# Editing a nanobody against a bacterial YCII-related protein

The target was a bacterial YCII-related domain-containing protein, possibly a single domain of it. Its binding site combined helices, strands and loops.

Target sequence: MERLIKHLRYSLILMGLLFSMVAKADVWGSPKVKTYYSENKEFKLDFDPNEGASNNRQVAMDSNPNYDKSLAEKLGGDDYGMKSYFLVILKTGTNATTDQELIRESFRGHLDNINKLVSEEKMVVAGPLGSNDKNYRGIFILNNIASIEEAKEVLQTDPAINNGLLDYEIFTWYGSAALPEYLPAADKIWKLKP

Starting nanobody: QVQLQESGGGLVQAGGSLRLSCAASGSFSGLYNRGWYRQAPGKEREFVATIDFLGKLDYADSVKGRFTISRDNAKNTVYLQMNSLKPEDTAVYYCAVGYAFVNLKAGEYLYWGQGTQVTVSS

The two are predicted to dock like this:
């Protein structure tokens, strides 16, 4: 029971009903994609720390033969290559205006503000959600923001948020420090501006 | 600025079919969600069908199973196939377009067409 429950806990985290980047329970999916929760099997060496008393075998710290110290420091990754971000879920705000020109101007400014924040390295992901029954409209992932208070100030620079057409829910989110590395490639693959 | 033009309306007997088209011209940057609305005389404009930027379809309960929304992105055109028409479907039908991140059912459309009359005789 206890051992099975412990395995189920790790399995649930590993399988992560939050396995957002790839499909679910059985497709952990692309062999080239790792989550730090899903692949404790990446340990290659037993590390035998001078632990005390009862267990003489030390857990060896795995080494990554591909480790690039300069890149890890540039990206601000911890020892697991991870960092903290803010995940923002955009939702319908309380401003129920029917002023079509204000709506157009606000959402034009919303798109301009996204581009500005990406260029300032304060935002790394932005995208709309498909139609849904929760009034969730899109997501941001914010980068290089020191506190939730600063994140909220940054969000208020978006005219659609500032005037209440959009609202949001915000969370700390632990993700790969390499996340921004997609941006140069992303700029090479579009034909028409969204 | 975007111009939307509906076509395909007309007079039809109850039980008949019509296919509406809505061609869009102008700049479409960010304008991927499409919808159909209708307004009968003396009534409020009401939701009929939407197709979102991912292709997810939604319908008013009164038309489910009878109407089908579809689109041709290469032609910037959205369609409404209307089958098993009833006299209560008589209305002016409007198409609309909005940003991917707006709520189409809440009426956050940015541009509307001029409308096309559909009349269903008993």
């Amino acid at each position: 029971m206890e051992r099975l429950i412990k395995h189920l806990r790790y399995s649930l985290i590993l399988m992560g009903l939050l396995f957002s980047m790839v499909a679910k329970a059985d497709v952990w999916g692309s062999p080239k994609v790792k989550t730090y929760y899903s692949e404790n099997k990446e340990f290659k060496l037993d590390f035998d720390p001078n632990e005390g008393a009862s267990n003489n075998r030390q857990v060896a710290m795995d080494s990554n033969p591909n480790y690039d110290k300069s890149l890890a420091e540039k990206l601000g990754g911890d020892d697991y290559g991870m960092k903290s971000y803010f995940l923002v879920i955009l939702k319908t705000g309380t401003n129920a205006t029917t002023d079509q020109e204000l709506i157009r101007e606000s959402f034009r400014g919303h798109l301009d503000n996204i581009n500005k924040l990406v260029s300032e390295e304060k935002m790394v992901v932005a995208g709309p959600l498909g139609s849904n029954d929760k009034n969730y409209r899109g997501i941001f992932i914010l980068n290089n923001i020191a506190s939730i208070e600063e994140a909220k100030e940054v969000l208020q620079t978006d005219p659609a948020i500032n005037n209440g057409l959009l609202d949001y829910e915000i969370f700390t989110w632990y993700g790969s420090a390499a996340l921004p590395e997609y941006l140069p490639a992303a700029d090479k693959i579009w034909k028409l501006k969204p | 600025q975007v111009q939307l033009q509906e076509s395909g309306g007309g007079l039809v007997q109850a039980g008949g079919s019509l296919r509406l088209s809505c061609a869009a011209s102008g700049s479409f940057s960010g304008l991927y969600n499409r919808g159909w609305y209708r307004q009968a005389p003396g009534k409020e404009r009401e939701f009929v069908a939407t197709i979102d930027f991912l292709g997810k379809l939604d319908y008013a309960d009164s038309v489910k199973g009878r109407f089908t929304i579809s689109r041709d992105n290469a032609k910037n055109t959205v369609y409404l196939q209307m089958n098993s028409l009833k006299p209560e479907d008589t209305a002016v039908y409007y198409c609309a377009v909005g940003y991917a991140f707006v709520n189409l059912k809440a009426g956050e459309y940015l541009y509307w067409g001029q409308g096309t009359q559909v009349t269903v005789s008993s």

Nothing here was measured: the structures were predicted, and every effect on binding was a computational judgment of the modelled interface. Numbering runs sequentially along each chain and follows no antibody scheme.

At the start, the binder's CDR2 held target S131 through D52 and K56, while its F53 lay along target P128, L129 and G130. In CDR3, Y99, F101 and V102 gathered around target F107, binder E108 formed a salt bridge with target R137, and binder L110 and Y111 rested on target R104. Each trial edited the best nanobody so far, called the working design, and was compared with it.

Trial 1. S29I and G30Y in CDR1 left predicted binding essentially unchanged and were not kept. The new tyrosine reached target P194, which glycine had only grazed, but the nanobody shifted and lost backbone hydrogen bonds to target R104 and R137. The gains and losses may have cancelled.

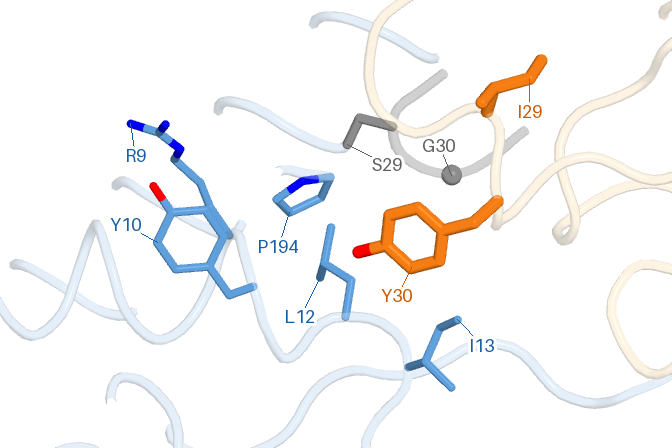
G30Y and S29I near target Y10, L12 and P194, with the old binder overlaid on the new pose (old side chains gray, new orange, target blue). Only one of the repeated predictions is pictured each time, with dashes for its possible hydrogen bonds; the text counts only contacts that most of the models share.

Trial 2. With S29P, D52W, V102I and Y109W, predicted binding was reduced. The variant could not be placed reliably, so its contacts were unknown. A bulky tryptophan would plausibly disturb the hydrogen bonds between binder D52 and target S131, although any of the edits could have contributed.

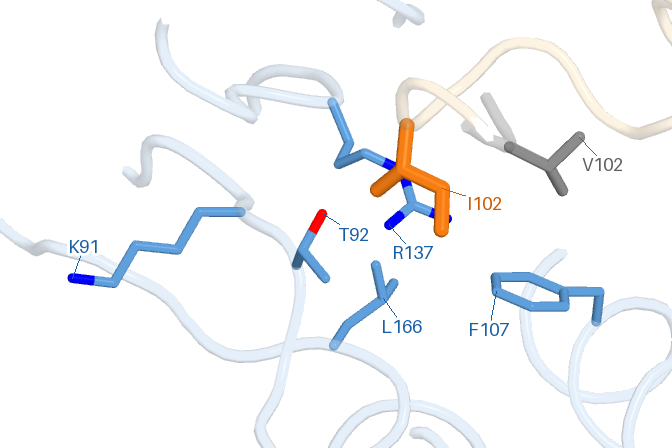
V102I overlaid on the earlier pose, near target F107, R137 and L166.

Trial 3. The combination of D52V, F53Y, V102L and Y111H underperformed in silico, again without a dependable pose. Valine's side chain cannot hydrogen-bond to target S131 as aspartate did, which offered one possible reason.

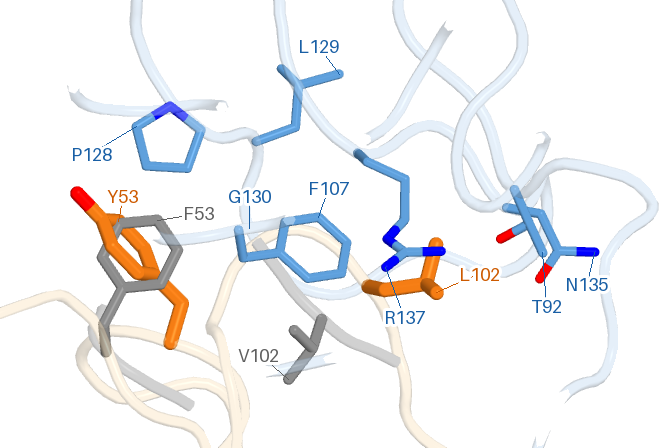
F53Y and V102L overlaid on the earlier pose, near target F107, P128 and L129.

Trial 4. D52Y and K56T gave what was expected to be a weaker binder, and its placement was uncertain. Both original residues had hydrogen-bonded to the backbone of target S131, suggesting that this polar pair helped to position CDR2.

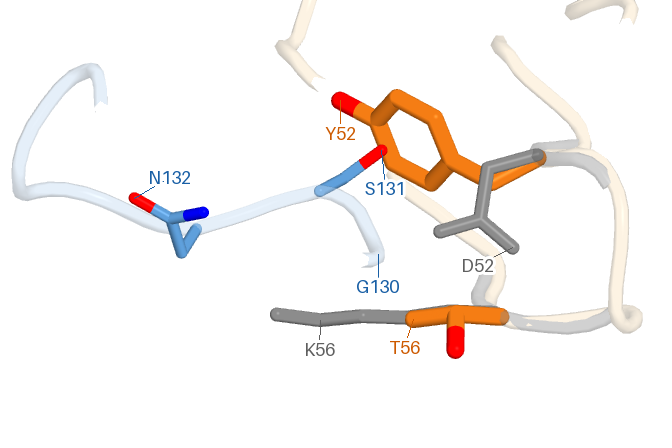
D52Y and K56T overlaid on the earlier pose, beside target G130, S131 and N132.

Trial 5. Y32I, F53I, V102F and Y111T reduced predicted binding. The edits removed rings that had rested on target P128 and R104 and added bulk beside target F107. With no trustworthy model of the complex, the cause remained open.

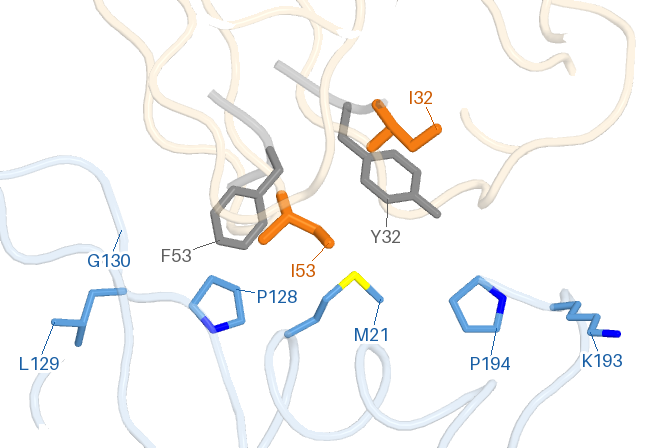
F53I and Y32I with target P128, L129, G130 and P194.

Trial 6. V102L and E108Q improved predicted binding, and both entered the working design. The pose shifted, and the longer leucine lay against target I103, whereas valine had met target F107. Glutamine gave up the salt bridge to target R137, but hydrogen-bonded to the target backbone at N95 and T97 and also touched I103. An amide can donate hydrogen bonds as well as accept them, which may have suited this loop, though neither edit was tested alone.

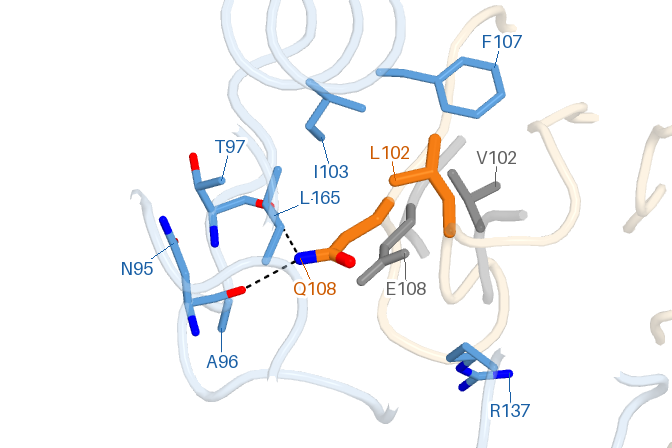
E108Q and V102L among target N95, T97, I103, F107 and R137.

Trial 7. After K56N and N103D, predicted binding was about the same, so the working design stood. The aspartate hydrogen-bonded to target T92 and lay against target R137, both of which asparagine had only brushed. Meanwhile, the shorter binder N56 lost lysine's bond to target S131, perhaps offsetting that gain.

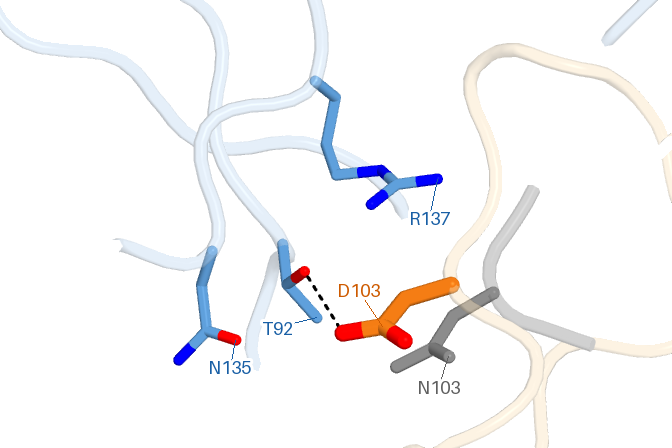
N103D beside target T92, N135 and R137.

Trial 8. A variant carrying G30A, D52V, Y99L and Y111M was expected to be a far weaker binder. No reliable pose emerged. Removing the aspartate at target S131 together with the rings on target F107 and R104 may have loosened several parts of the interface at once.

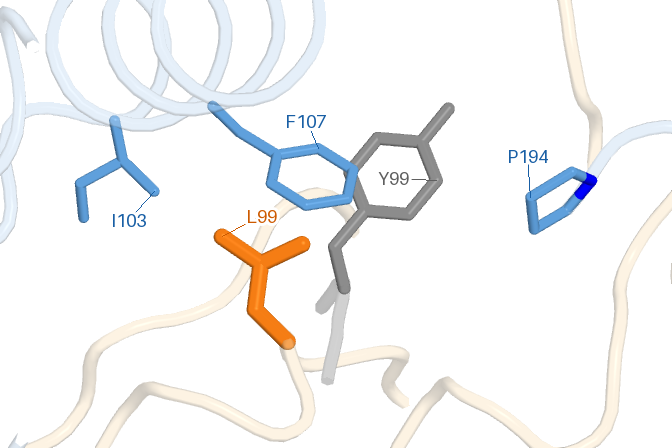
Y99L with target I103, F107 and P194.

Trial 9. F53I, L54Y, F101V and L110I together underperformed in silico. In a shifted pose, binder Y54 gained a hydrogen bond to the backbone of target P128, but binder I53 covered less of that segment than phenylalanine had. Binder V101 also fell short of target L90, H110 and G127, so the smaller side chains probably left the surface underfilled.

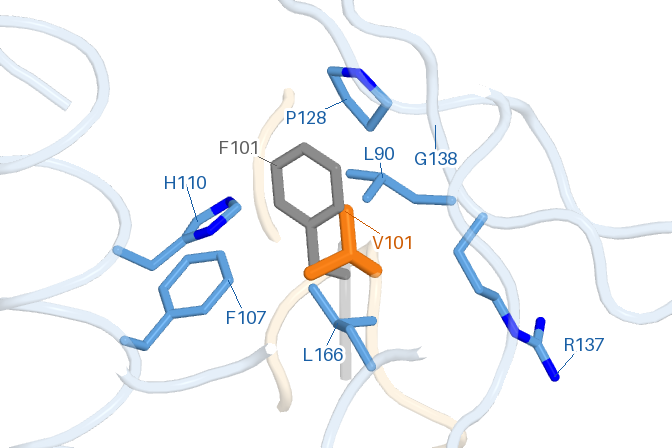
F101V among target L90, F107, H110 and P128.

Trial 10. F101W and N103D produced a design expected to be a stronger binder, and both were carried forward. Tryptophan retained contact with target L90, F107, H110 and P128 and extended to I114, A126, G138 and F140, in a largely hydrophobic pocket between helix and strands. Binder D103 again bonded to target T92, and the CDR3 backbone bonded to target R137. Since N103D had brought no net gain in trial 7, the larger ring was the likelier contributor, although K56N clouded that comparison.

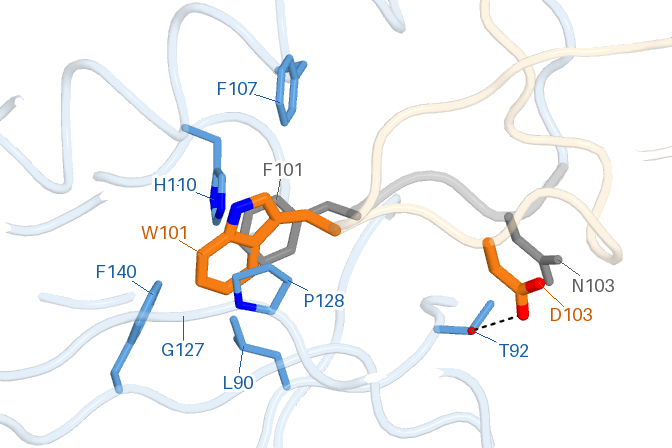
F101W and N103D with target L90, T92, F107, H110 and F140.

Trial 11. D52H and W101S sharply reduced predicted binding and left the pose unresolved. Serine is too small and polar to replace tryptophan in the pocket, and histidine may have fitted poorly at target S131. Either could have driven the loss.

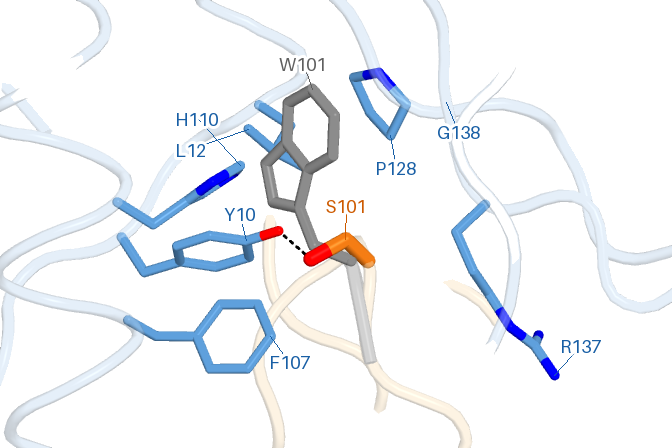
W101S near target F107, H110, P128 and R137.

Trial 12. With G30N and Y109D, the nanobody underperformed in silico. Tyrosine had leaned on target Q100, which the short, charged aspartate hardly reached, and binder position 30 lost its faint contact with target P194. Binder D103 also let go of target T92, so the cost may have been partly indirect.

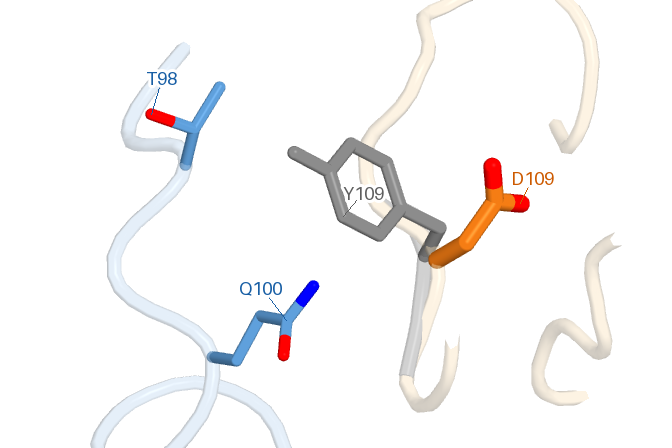
Y109D beside target T98 and Q100.

Trial 13. Y109L and L110R made no appreciable difference to predicted binding and were set aside. Leucine only skimmed target Q100, while binder position 110 exchanged packing against target R104 for a backbone hydrogen bond. A ring at binder position 109 therefore seemed dispensable.

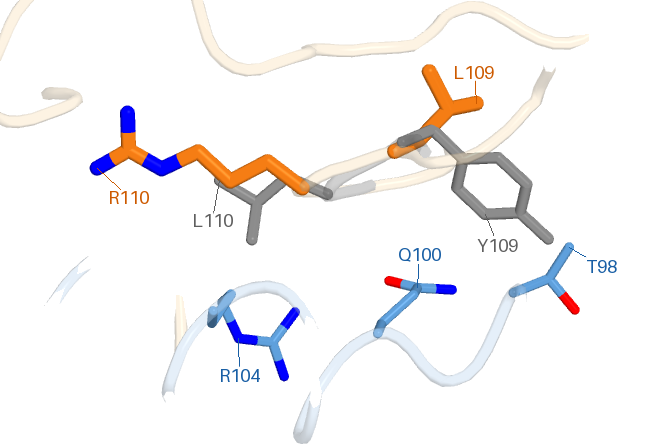
L110R and Y109L near target T98, Q100 and R104.

Trial 14. L31N, N33L, L102V and A106P lowered predicted binding. As the pose moved, binder V102 met target F107 but lacked leucine's contact with target L166 and its backbone bond to target R137. Binder A100 lost its bond to that arginine too. Proline and branched valine both restrict the backbone and may have reshaped CDR3.

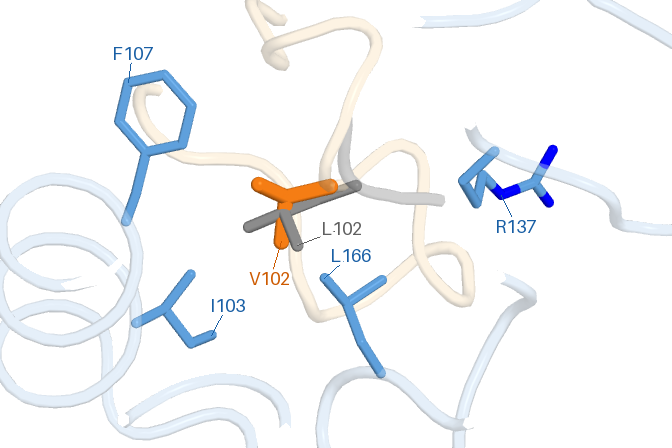
L102V among target I103, F107, R137 and L166.

Trial 15. The pair D52G and F53Y underperformed by a wide margin in silico. Glycine lost the hydrogen bonds to target S131, while tyrosine bonded to the backbone of target P128 but no longer covered L129 and G130. The result was consistent with CDR2 acting as an anchor, without showing which edit mattered more.

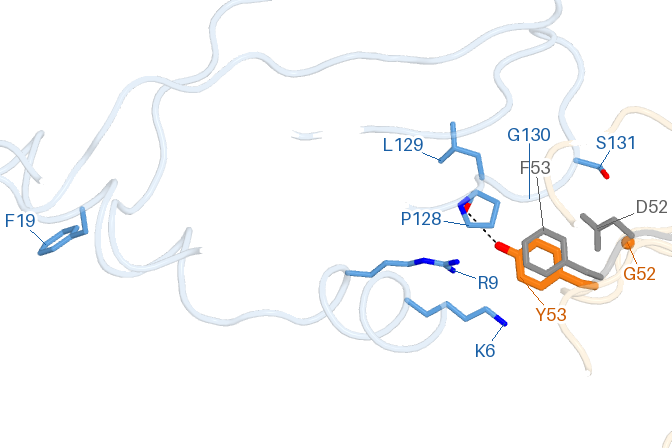
F53Y and D52G along target P128, L129, G130 and S131.

Trial 16. With Y99S, A106R, Y109F and L110Y, the variant outperformed the working design in silico and replaced it. Binder Y110 spread across target I103, R104 and F107, where leucine had met only R104. Binder R106 reached farther than alanine, lying against target T92 and bonding to the backbone of target G93. Binder S99 still touched target F107, whereas binder F109 only brushed target Q100, and binder D103 lost its bond to target T92. Broader coverage of helix and loop plausibly explained the gain, but no edit was isolated.

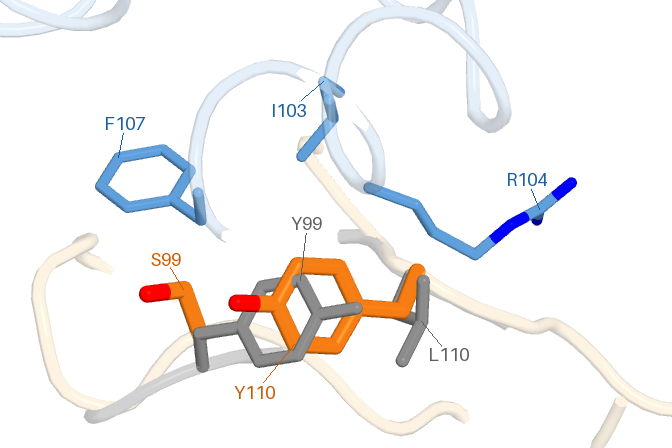
L110Y and Y99S with target I103, R104 and F107.

Trial 17. G30D, L54V, S99R and L102F yielded what was expected to be a much weaker binder. Both enlarged side chains kept target F107, with arginine adding target P194 and phenylalanine adding target I103, A160, L165 and L166. Binder W101 lost target I114 and binder R106 lost target T92, but the contacts did not clearly explain so large a drop.

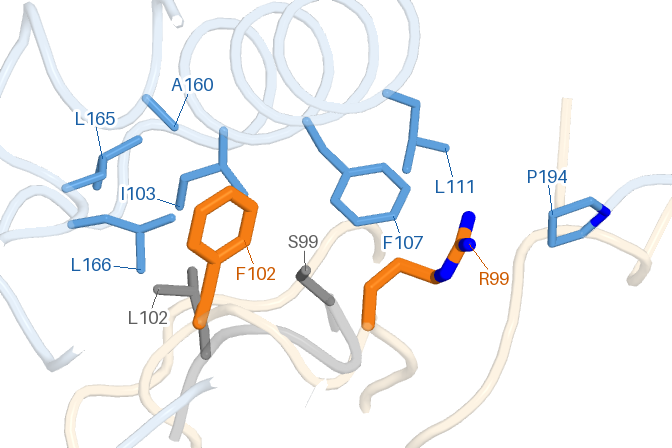
L102F and S99R among target I103, F107, L165, L166 and P194.

The best design overall came from trial 16 and was expected to be a far stronger binder than the start. It had a confidently modelled interface and carried Y99S, F101W, V102L, N103D, A106R, E108Q, Y109F and L110Y, all in CDR3.

Final nanobody: QVQLQESGGGLVQAGGSLRLSCAASGSFSGLYNRGWYRQAPGKEREFVATIDFLGKLDYADSVKGRFTISRDNAKNTVYLQMNSLKPEDTAVYYCAVGSAWLDLKRGQFYYWGQGTQVTVSS

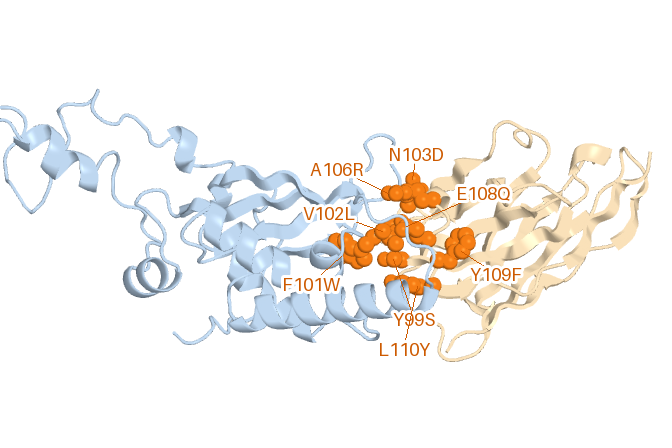
The final complex, with the target pale blue, the binder pale orange and side chains that differ from the start as orange spheres.

For this target, the predictions favored a large aromatic residue at binder position 101, with tryptophan filling the pocket lined by target L90, F107, H110, I114 and F140. They also favored keeping CDR2 intact, with binder D52 and K56 hydrogen-bonding to target S131 and binder F53 covering target P128 to G130. Around the pocket, the preferred combination placed binder L102, Y110 and Y111 on the helix bearing target R104 and F107, and the long polar side chains of binder R106 and Q108 against the backbone of target G93 to T97.

The predictions argued against shrinking binder position 101 or replacing binder D52 or F53, since every such variant underperformed, though always alongside other edits. Extra contacts alone did not ensure better predicted binding, and both variants with phenylalanine at binder position 102 fared worse.